Engineer: Which surface does the binder cover on this target, the group 1 truncated hemoglobin from Bailinhaonella thermotolerans?

The target sequence is MDLSVYERLGGSYTLARVIPHFYVRLLTDSALAGRLRGVDVGRLACRQLEFLGALMGGPPMGRDVDLAGAHRRLGITDGDFDRAVAHLAESLRAHGATAEEAEVVVECVGLFRDQIVSAPVDTA

The starting minibinder, 73 residues long, is SDDEAVNRTFRRLVEGVREGAEDLEELVAEAEDALKFIKEAARKDPTENKNMLILLLEVALPEARRVVRRQKQ

Backbone model:
């Protein structure tokens, strides 16, 4: 029987440490912090916890997720997205994920890039 | 609301860390008070948001304290 990444890392207990670590990294990164101006970080982090848990093979989300709506006002570029998922990978590894597990999670998050990136001003 | 006030305090703390704010020690003290406050509020009315704010502060405060110590060296 194969355990999901979610189960191997310790489930909700581990994610409850990964997610706040990830957001503190984002908010202390001067290249990204402005994208989160005015955001209710606690609420966003709760939604991110549910989303990431489901991606990692944990419980399905208890509600529909509107990723585009949740990120529409943030102005996230492709470069911002890449930088953010690098922080996520580091937070996962800091909490027990192998490099391979972190890569799988980041790749899964990457499938949602087009719903998260909303600022095409970088395209000319 | 209590959650909004704590969220603002958390954000000022992390902004202070990012910028190396001169008043970071004051922001740490405010965040420590906010953490005590939201823990008590969560005991009376536990919500996902209050629990997340506790965790965010618990991650940010050690880093902020380390920066304060460096500023004093």
């Amino acid at each position: 029987m194969d355990l999901s990444v979610y189960e191997r890392l310790g489930g909700s207990y581990t994610l409850a440490r990964v997610i706040p670590h990830f957001y503190v990294r984002l908010l202390t990164d001067s290249a990204l912090a402005g994208r989160l101006r005015g955001v209710d970080v606690g609420r966003l982090a709760c939604r991110q916890l549910e989303f990431l848990g489901a991606l990692m093979g944990g419980p399905p989300m208890g509600r529909d997720v509107d990723l585009a709506g949740a990120h529409r006002r943030l102005g996230i570029t492709d470069g911002d997205f890449d930088r953010a998922v690098a922080h996520l990978a580091e937070s996962l590894r800091a909490h027990g994920a192998t490099a391979e597990e972190a890569e799988v999670v980041v790749e899964c998050v990457g499938l949602f890039r087009d719903q998260i990136v909303s600022a095409p001003v970088d395209t000319a | 609301s209590d959650d909004e006030a704590v969220n603002r305090t958390f954000r000022r703390l992390v902004e202070g860390v990012r910028e190396g704010a001169e008043d970071l020690e004051e922001l740490v003290a405010e965040a420590e008070d906010a953490l005590k406050f939201i823990k008590e509020a969560a005991r009376k009315d536990p919500t996902e948001n209050k629990n997340m704010l506790i965790l965010l502060l618990e991650v940010a405060l050690p880093e902020a304290r380390r920066v304060v110590r460096r500023q004093k060296q």

Analyst: It covers two helical stretches and the segment between them, from Ala16 to Glu50. The target's Pro20, Val24, Leu27 and Val41 form a hydrophobic patch, bordered by exposed backbone and charged side chains. The binder meets it with its first and third helices. Every structure and binding outcome here is computed, not measured.

Engineer: What does asparagine in place of the binder's Leu55 do?

Analyst: It scores above the start and becomes the working design. Leucine rests against the target's Ala16 and Pro20. Asparagine keeps the Pro20 contact and hydrogen bonds to the Ala16 backbone, which suggests this edge of the patch suits a small polar group.

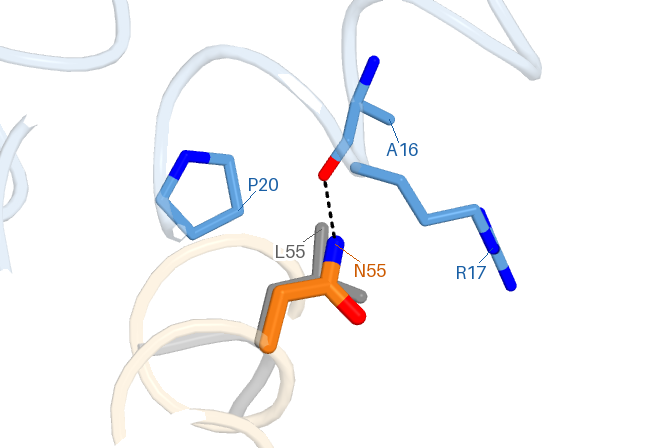
Asparagine in place of Leu55 near Ala16 and Pro20, with the old side chain gray, the new one orange and target residues blue. Each close-up shows one of several predicted models, with close polar atoms joined by dashes; the description keeps to bonds found in a majority of the models.

Engineer: Next, serine in place of Asn7 with arginine in place of Met52?

Analyst: The pair scores far below the working design, and no reliable bound arrangement emerges. Asn7 only grazes the target, whereas Met52 nestles among its Pro20, Gly42, Ala45 and Cys46. Burying a charge there is plausibly costly, though neither substitution is tested alone.

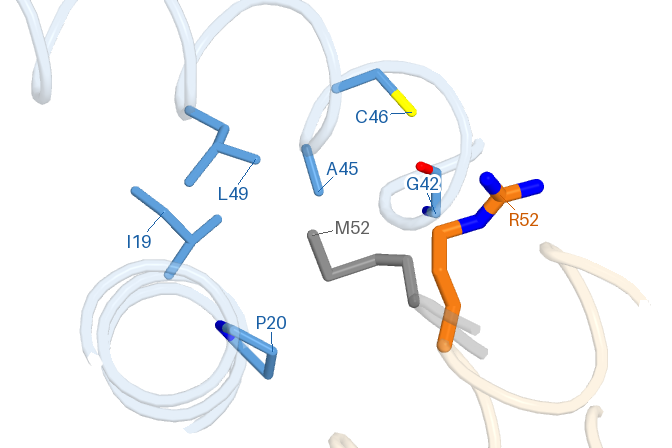
Arginine in place of Met52, with the target's Pro20, Gly42, Ala45 and Cys46.

Engineer: How about glutamine in place of Asn7 and alanine in place of Val59?

Analyst: This comes out ahead in the prediction, and both carry forward. The longer glutamine hydrogen bonds to the target's Asp40 and the backbone of Val41 and Gly42. Alanine keeps valine's contact with Pro20 but gives up His21 and Val24, and the binder's Asn49 loses its backbone bond to Arg43. Glutamine's reach is an appealing explanation, but the credit belongs to the pair.

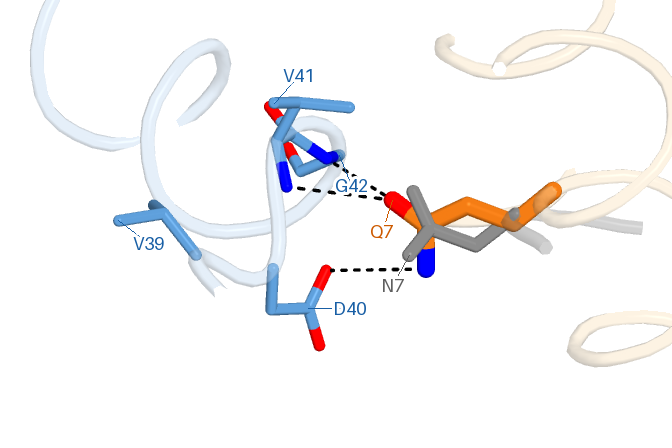
Glutamine in place of Asn7, beside the target's Val39, Asp40, Val41 and Gly42.

Engineer: And methionine in place of Arg18 with phenylalanine in place of Asn55?

Analyst: That design is far less likely to bind, by the model, which cannot place it reliably. Arg18 hydrogen bonds to the backbone of the target's Leu27, as Asn55 does to that of Ala16. Neither replacement side chain can donate such a bond.

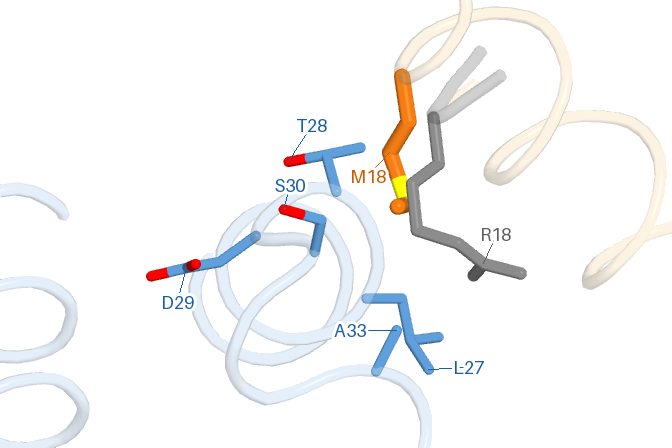
Methionine in place of Arg18, near the target's Leu27, Thr28, Ser30 and Ala33.

Engineer: What about methionine in place of Arg18 alone?

Analyst: It underperforms in silico, so arginine stays. Methionine preserves the contacts with the target's Thr28, Ser30 and Ala33 but loses the Leu27 bond, the probable cost. The milder drop implies that phenylalanine adds to the damage in the previous trial.

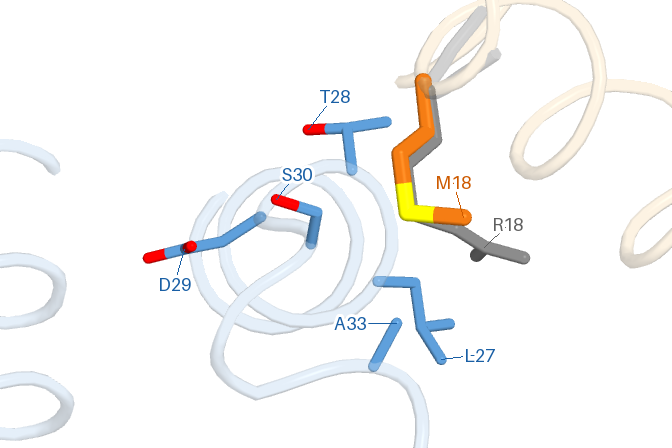
Methionine in place of Arg18, with the target's Leu27 through Ser30 and Ala33.

Engineer: Does glutamate in place of the binder's Asp45 change anything?

Analyst: It scores about level with the working design and is not adopted. Both residues put a negative charge on a binder loop, and neither maintains contact with the target.

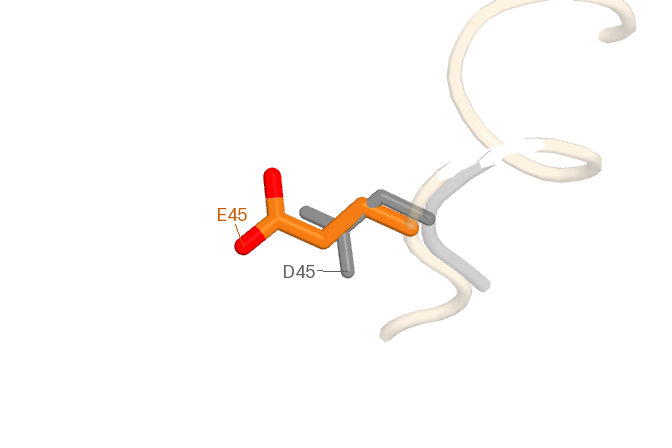
Glutamate in place of Asp45, with no target residue near enough to draw.

Engineer: What happens with leucine in place of Asn55 and valine in place of Leu56?

Analyst: The design comes out far behind in the prediction, without a dependable docking position. Leucine cannot make asparagine's bond to the target's Ala16, and the shorter valine may fit Pro20 poorly. The starting design docks with Leu55, so suspicion falls on valine or the combination.

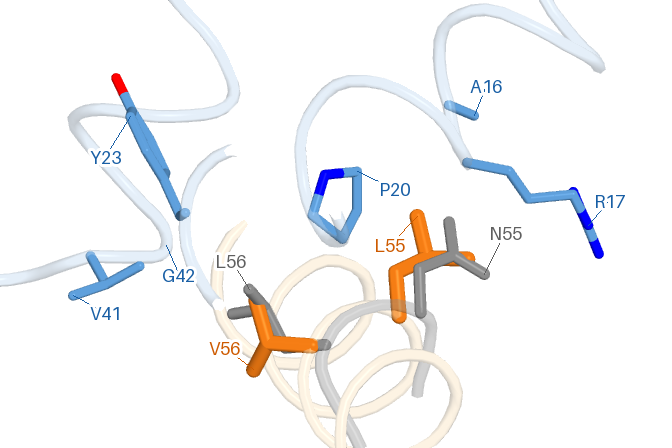
Leucine in place of Asn55 and valine in place of Leu56, near the target's Ala16, Pro20 and Tyr23.

Engineer: Now alanine in place of Glu48 and serine in place of Ala59?

Analyst: Together they score far below the working design. Alanine removes a negative charge near the target's Glu50 but only brushes Cys46. Serine still meets Pro20, bringing a hydroxyl to a nonpolar ring, and the binder's Gln7 loses its bond to Asp40. Any relief from repulsion seems to be outweighed.

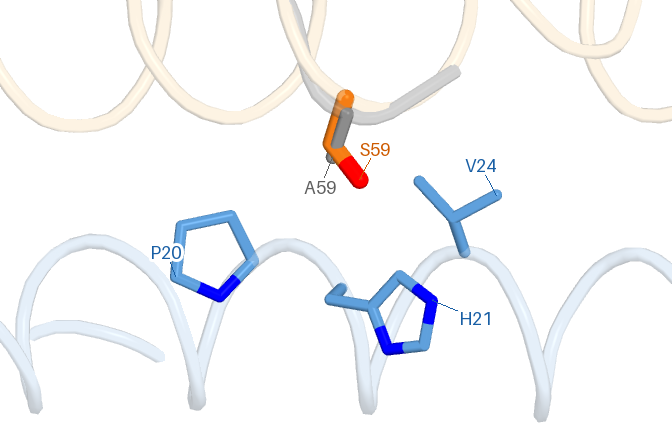
Serine in place of Ala59, with the target's Pro20, His21 and Val24.

Engineer: How do threonine in place of Val14 and isoleucine in place of Val17 fare?

Analyst: They outperform the working design in silico, and both are kept. Position 14 still touches the target's Leu27, and position 17 still touches Thr28. Threonine adds polarity and isoleucine adds bulk, but the unchanged contacts do not explain the gain.

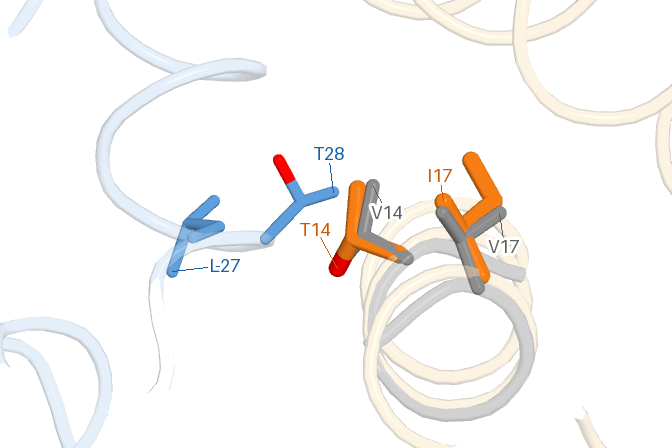
Threonine in place of Val14 and isoleucine in place of Val17, beside the target's Leu27 and Thr28.

Engineer: And glutamate in place of Arg18 with leucine in place of Ala60?

Analyst: By the model, this design is much less likely to bind. Glutamate retains the target's Ser30 and Ala33 but loses Thr28 and the Leu27 backbone bond. Leucine meets only Val24, as alanine does, and the binder's Arg11 gains contact with Val41. The lost bond and crowding at position 60 could both contribute.

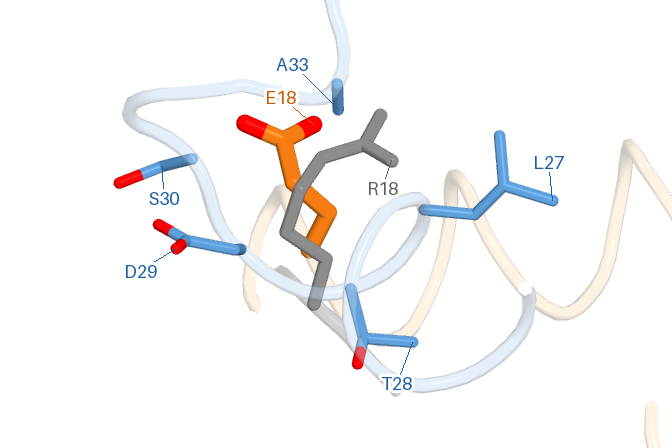
Glutamate in place of Arg18, near the target's Leu27, Thr28, Ser30 and Ala33.

Engineer: What does valine in place of Ile17 show?

Analyst: It comes out about even in the prediction, and isoleucine stays. Either side chain lies against the target's Thr28. Since this undoes half of the earlier pair, Thr14 probably accounts for most of that gain.

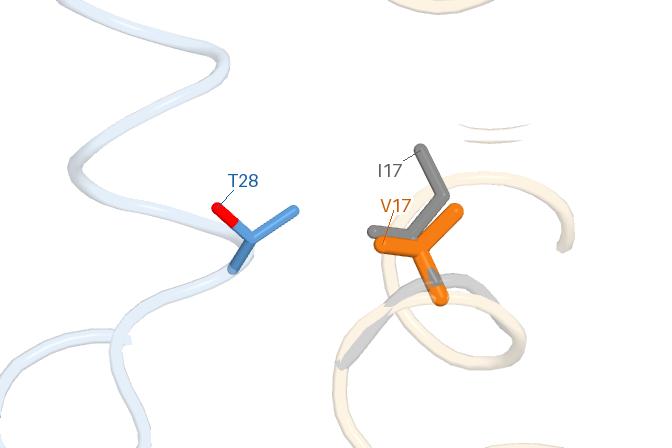
Valine in place of Ile17, next to the target's Thr28.

Engineer: How about valine in place of Phe10 and tyrosine in place of Leu56?

Analyst: The pair underperforms badly in silico. Phe10 spans the target's Val24, Leu27 and Val41, while valine holds no lasting contact. Tyrosine spreads from Pro20 onto those same residues and Tyr23, but the binder's Gln7 loses its backbone bonds and its packing against Asp40. A ring supplied from the other helix apparently cannot stand in for Phe10.

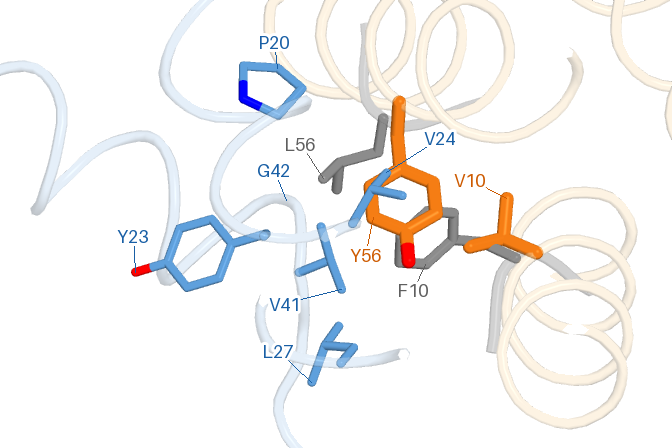
Valine in place of Phe10 and tyrosine in place of Leu56, with the target's Pro20, Tyr23, Val24, Leu27 and Val41.

Engineer: Next, aspartate in place of Asn49 and lysine in place of Ala60?

Analyst: These score far below the working design and yield no trustworthy complex. Asn49 skims the target's Asp40, Gly42, Arg43 and Cys46, while Ala60 sits against Val24. Aspartate might be repelled by Asp40, and lysine brings length and charge to a hydrophobic spot. Either could be responsible.

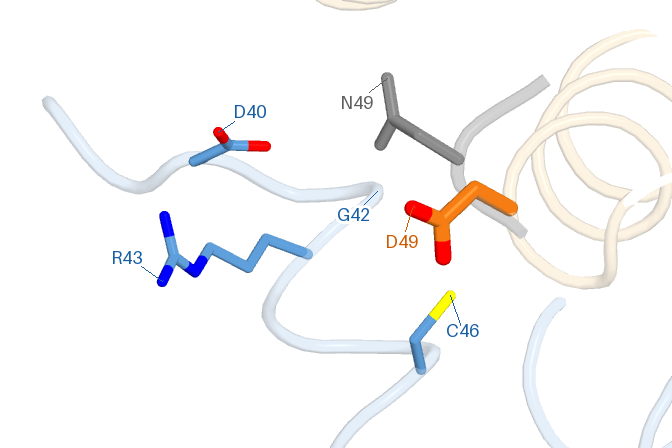
Aspartate in place of Asn49, near the target's Asp40, Gly42, Arg43 and Cys46.

Engineer: What of leucine in place of Glu48 and isoleucine in place of Ala59?

Analyst: They fall far behind in the prediction. Leucine keeps the contact with the target's Cys46 but forfeits the salt bridge Glu48 makes with Arg47 in the working design. Isoleucine reaches beyond Pro20 to His21 and Val24, while the binder's Met52 slips off Gly42. Lost charge pairing and a shifted helix are both plausible causes.

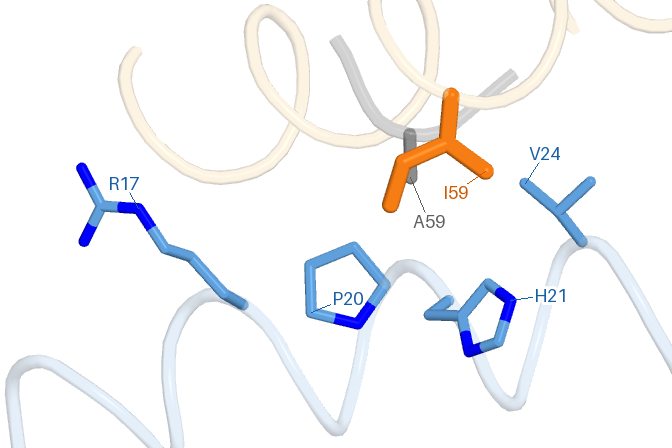
Isoleucine in place of Ala59, with the target's Arg17, Pro20, His21 and Val24.

Engineer: And methionine in place of Ala59 by itself?

Analyst: It is less likely to bind, by the model, so alanine remains. Methionine adds the target's Arg17, His21 and Val24 to the Pro20 contact. More contact does not help here, perhaps because a small side chain lets the helix settle closer.

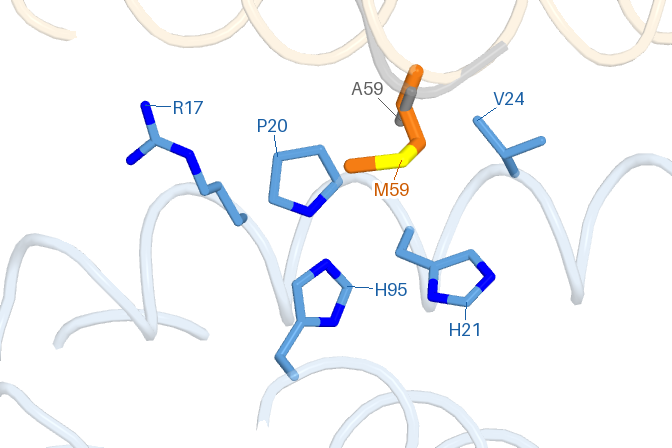
Methionine in place of Ala59, among the target's Arg17, Pro20, His21 and Val24.

Engineer: What comes of histidine in place of Arg11 and glutamate in place of Met52?

Analyst: The design scores far lower. Histidine touches the target's Val41 but lacks arginine's bonds to the backbone of Leu36 and Val39. Glutamate keeps only Cys46 among methionine's neighbors, and the binder's Gln7 loses its backbone bonds and its packing against Asp40. Both helices seem to lose their footing, so blame cannot be divided.

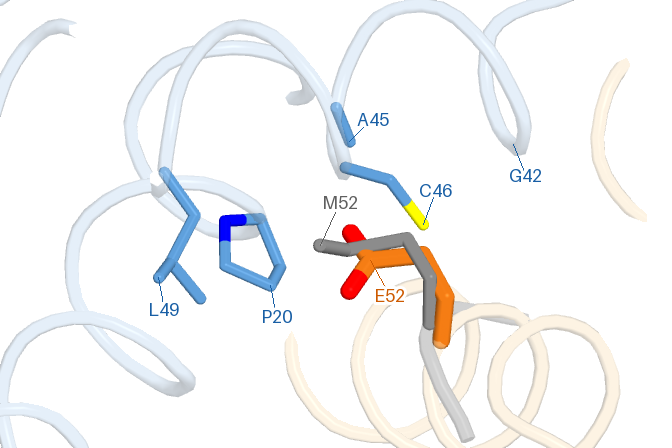
Glutamate in place of Met52, with the target's Pro20, Gly42, Ala45 and Cys46.

Engineer: How about arginine in place of Glu48 with valine in place of Ala60?

Analyst: In silico, they underperform by a wide margin. Arginine forms a salt bridge with the target's Glu50 but gives up Arg47 and Cys46. Valine still meets Val24, and the binder's Gln7 loses its bond to Gly42. The new bridge may be a poor trade, or valine may be too bulky.

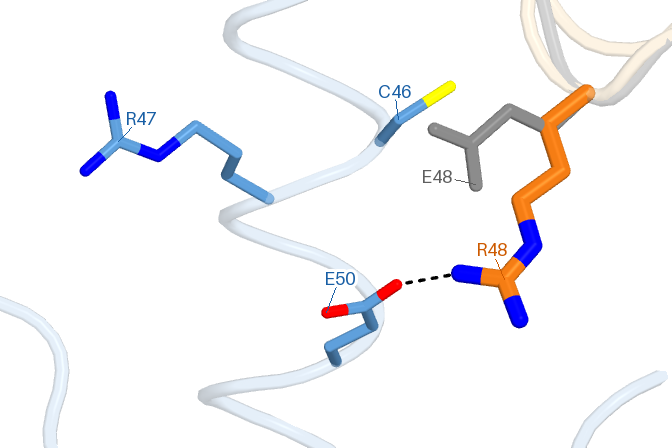
Arginine in place of Glu48, beside the target's Cys46, Arg47 and Glu50.

Engineer: And serine in place of Arg18?

Analyst: It comes out behind in the prediction. Serine touches the target's Thr28 but loses Ser30, Ala33 and the Leu27 bond, though the binder's Arg11 picks up Val41. Every replacement tried at position 18 loses that bond, which points to arginine's combination of reach and hydrogen bond donors.

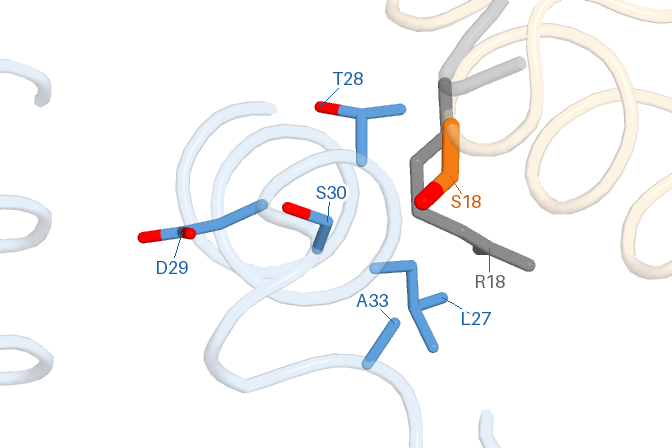
Serine in place of Arg18, near the target's Leu27, Thr28, Ser30 and Ala33.

Engineer: Which design is best overall?

Analyst: The working design with Gln7, Thr14, Ile17, Asn55 and Ala59. It scores far above the start, and its interface is predicted with confidence.

Its sequence is SDDEAVQRTFRRLTEGIREGAEDLEELVAEAEDALKFIKEAARKDPTENKNMLINLLEAALPEARRVVRRQKQ

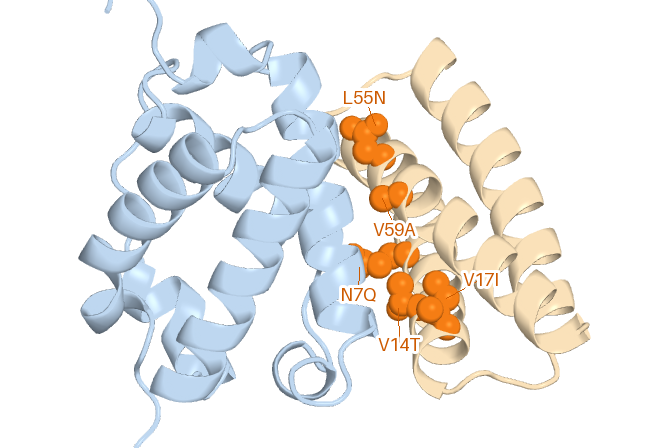
The whole final complex, with the target pale blue, the binder pale orange and side chains that differ from the start as orange spheres.

Engineer: So what does this target want from a binder?

Analyst: The predictions favor a hydrophobic center ringed by hydrogen bonds to the target's backbone. In the center, the binder's Phe10 covers Val24, Leu27 and Val41, while Met52 and Leu56 meet Pro20. Around it, the binder's Gln7 bonds to Val41 and Gly42, Arg11 to Leu36 and Val39, Arg18 to Leu27, and Asn55 to Ala16. Its Glu48 pairs with the target's Arg47.

They also favor threonine at binder position 14, valine or isoleucine at 17, and alanine at 59 and 60. They argue against replacing Arg18 or enlarging Ala59. Charge at 52, bulk at 55 or 60, a smaller residue at 10 and replacing Glu48 also look best avoided, though that evidence comes only from paired substitutions.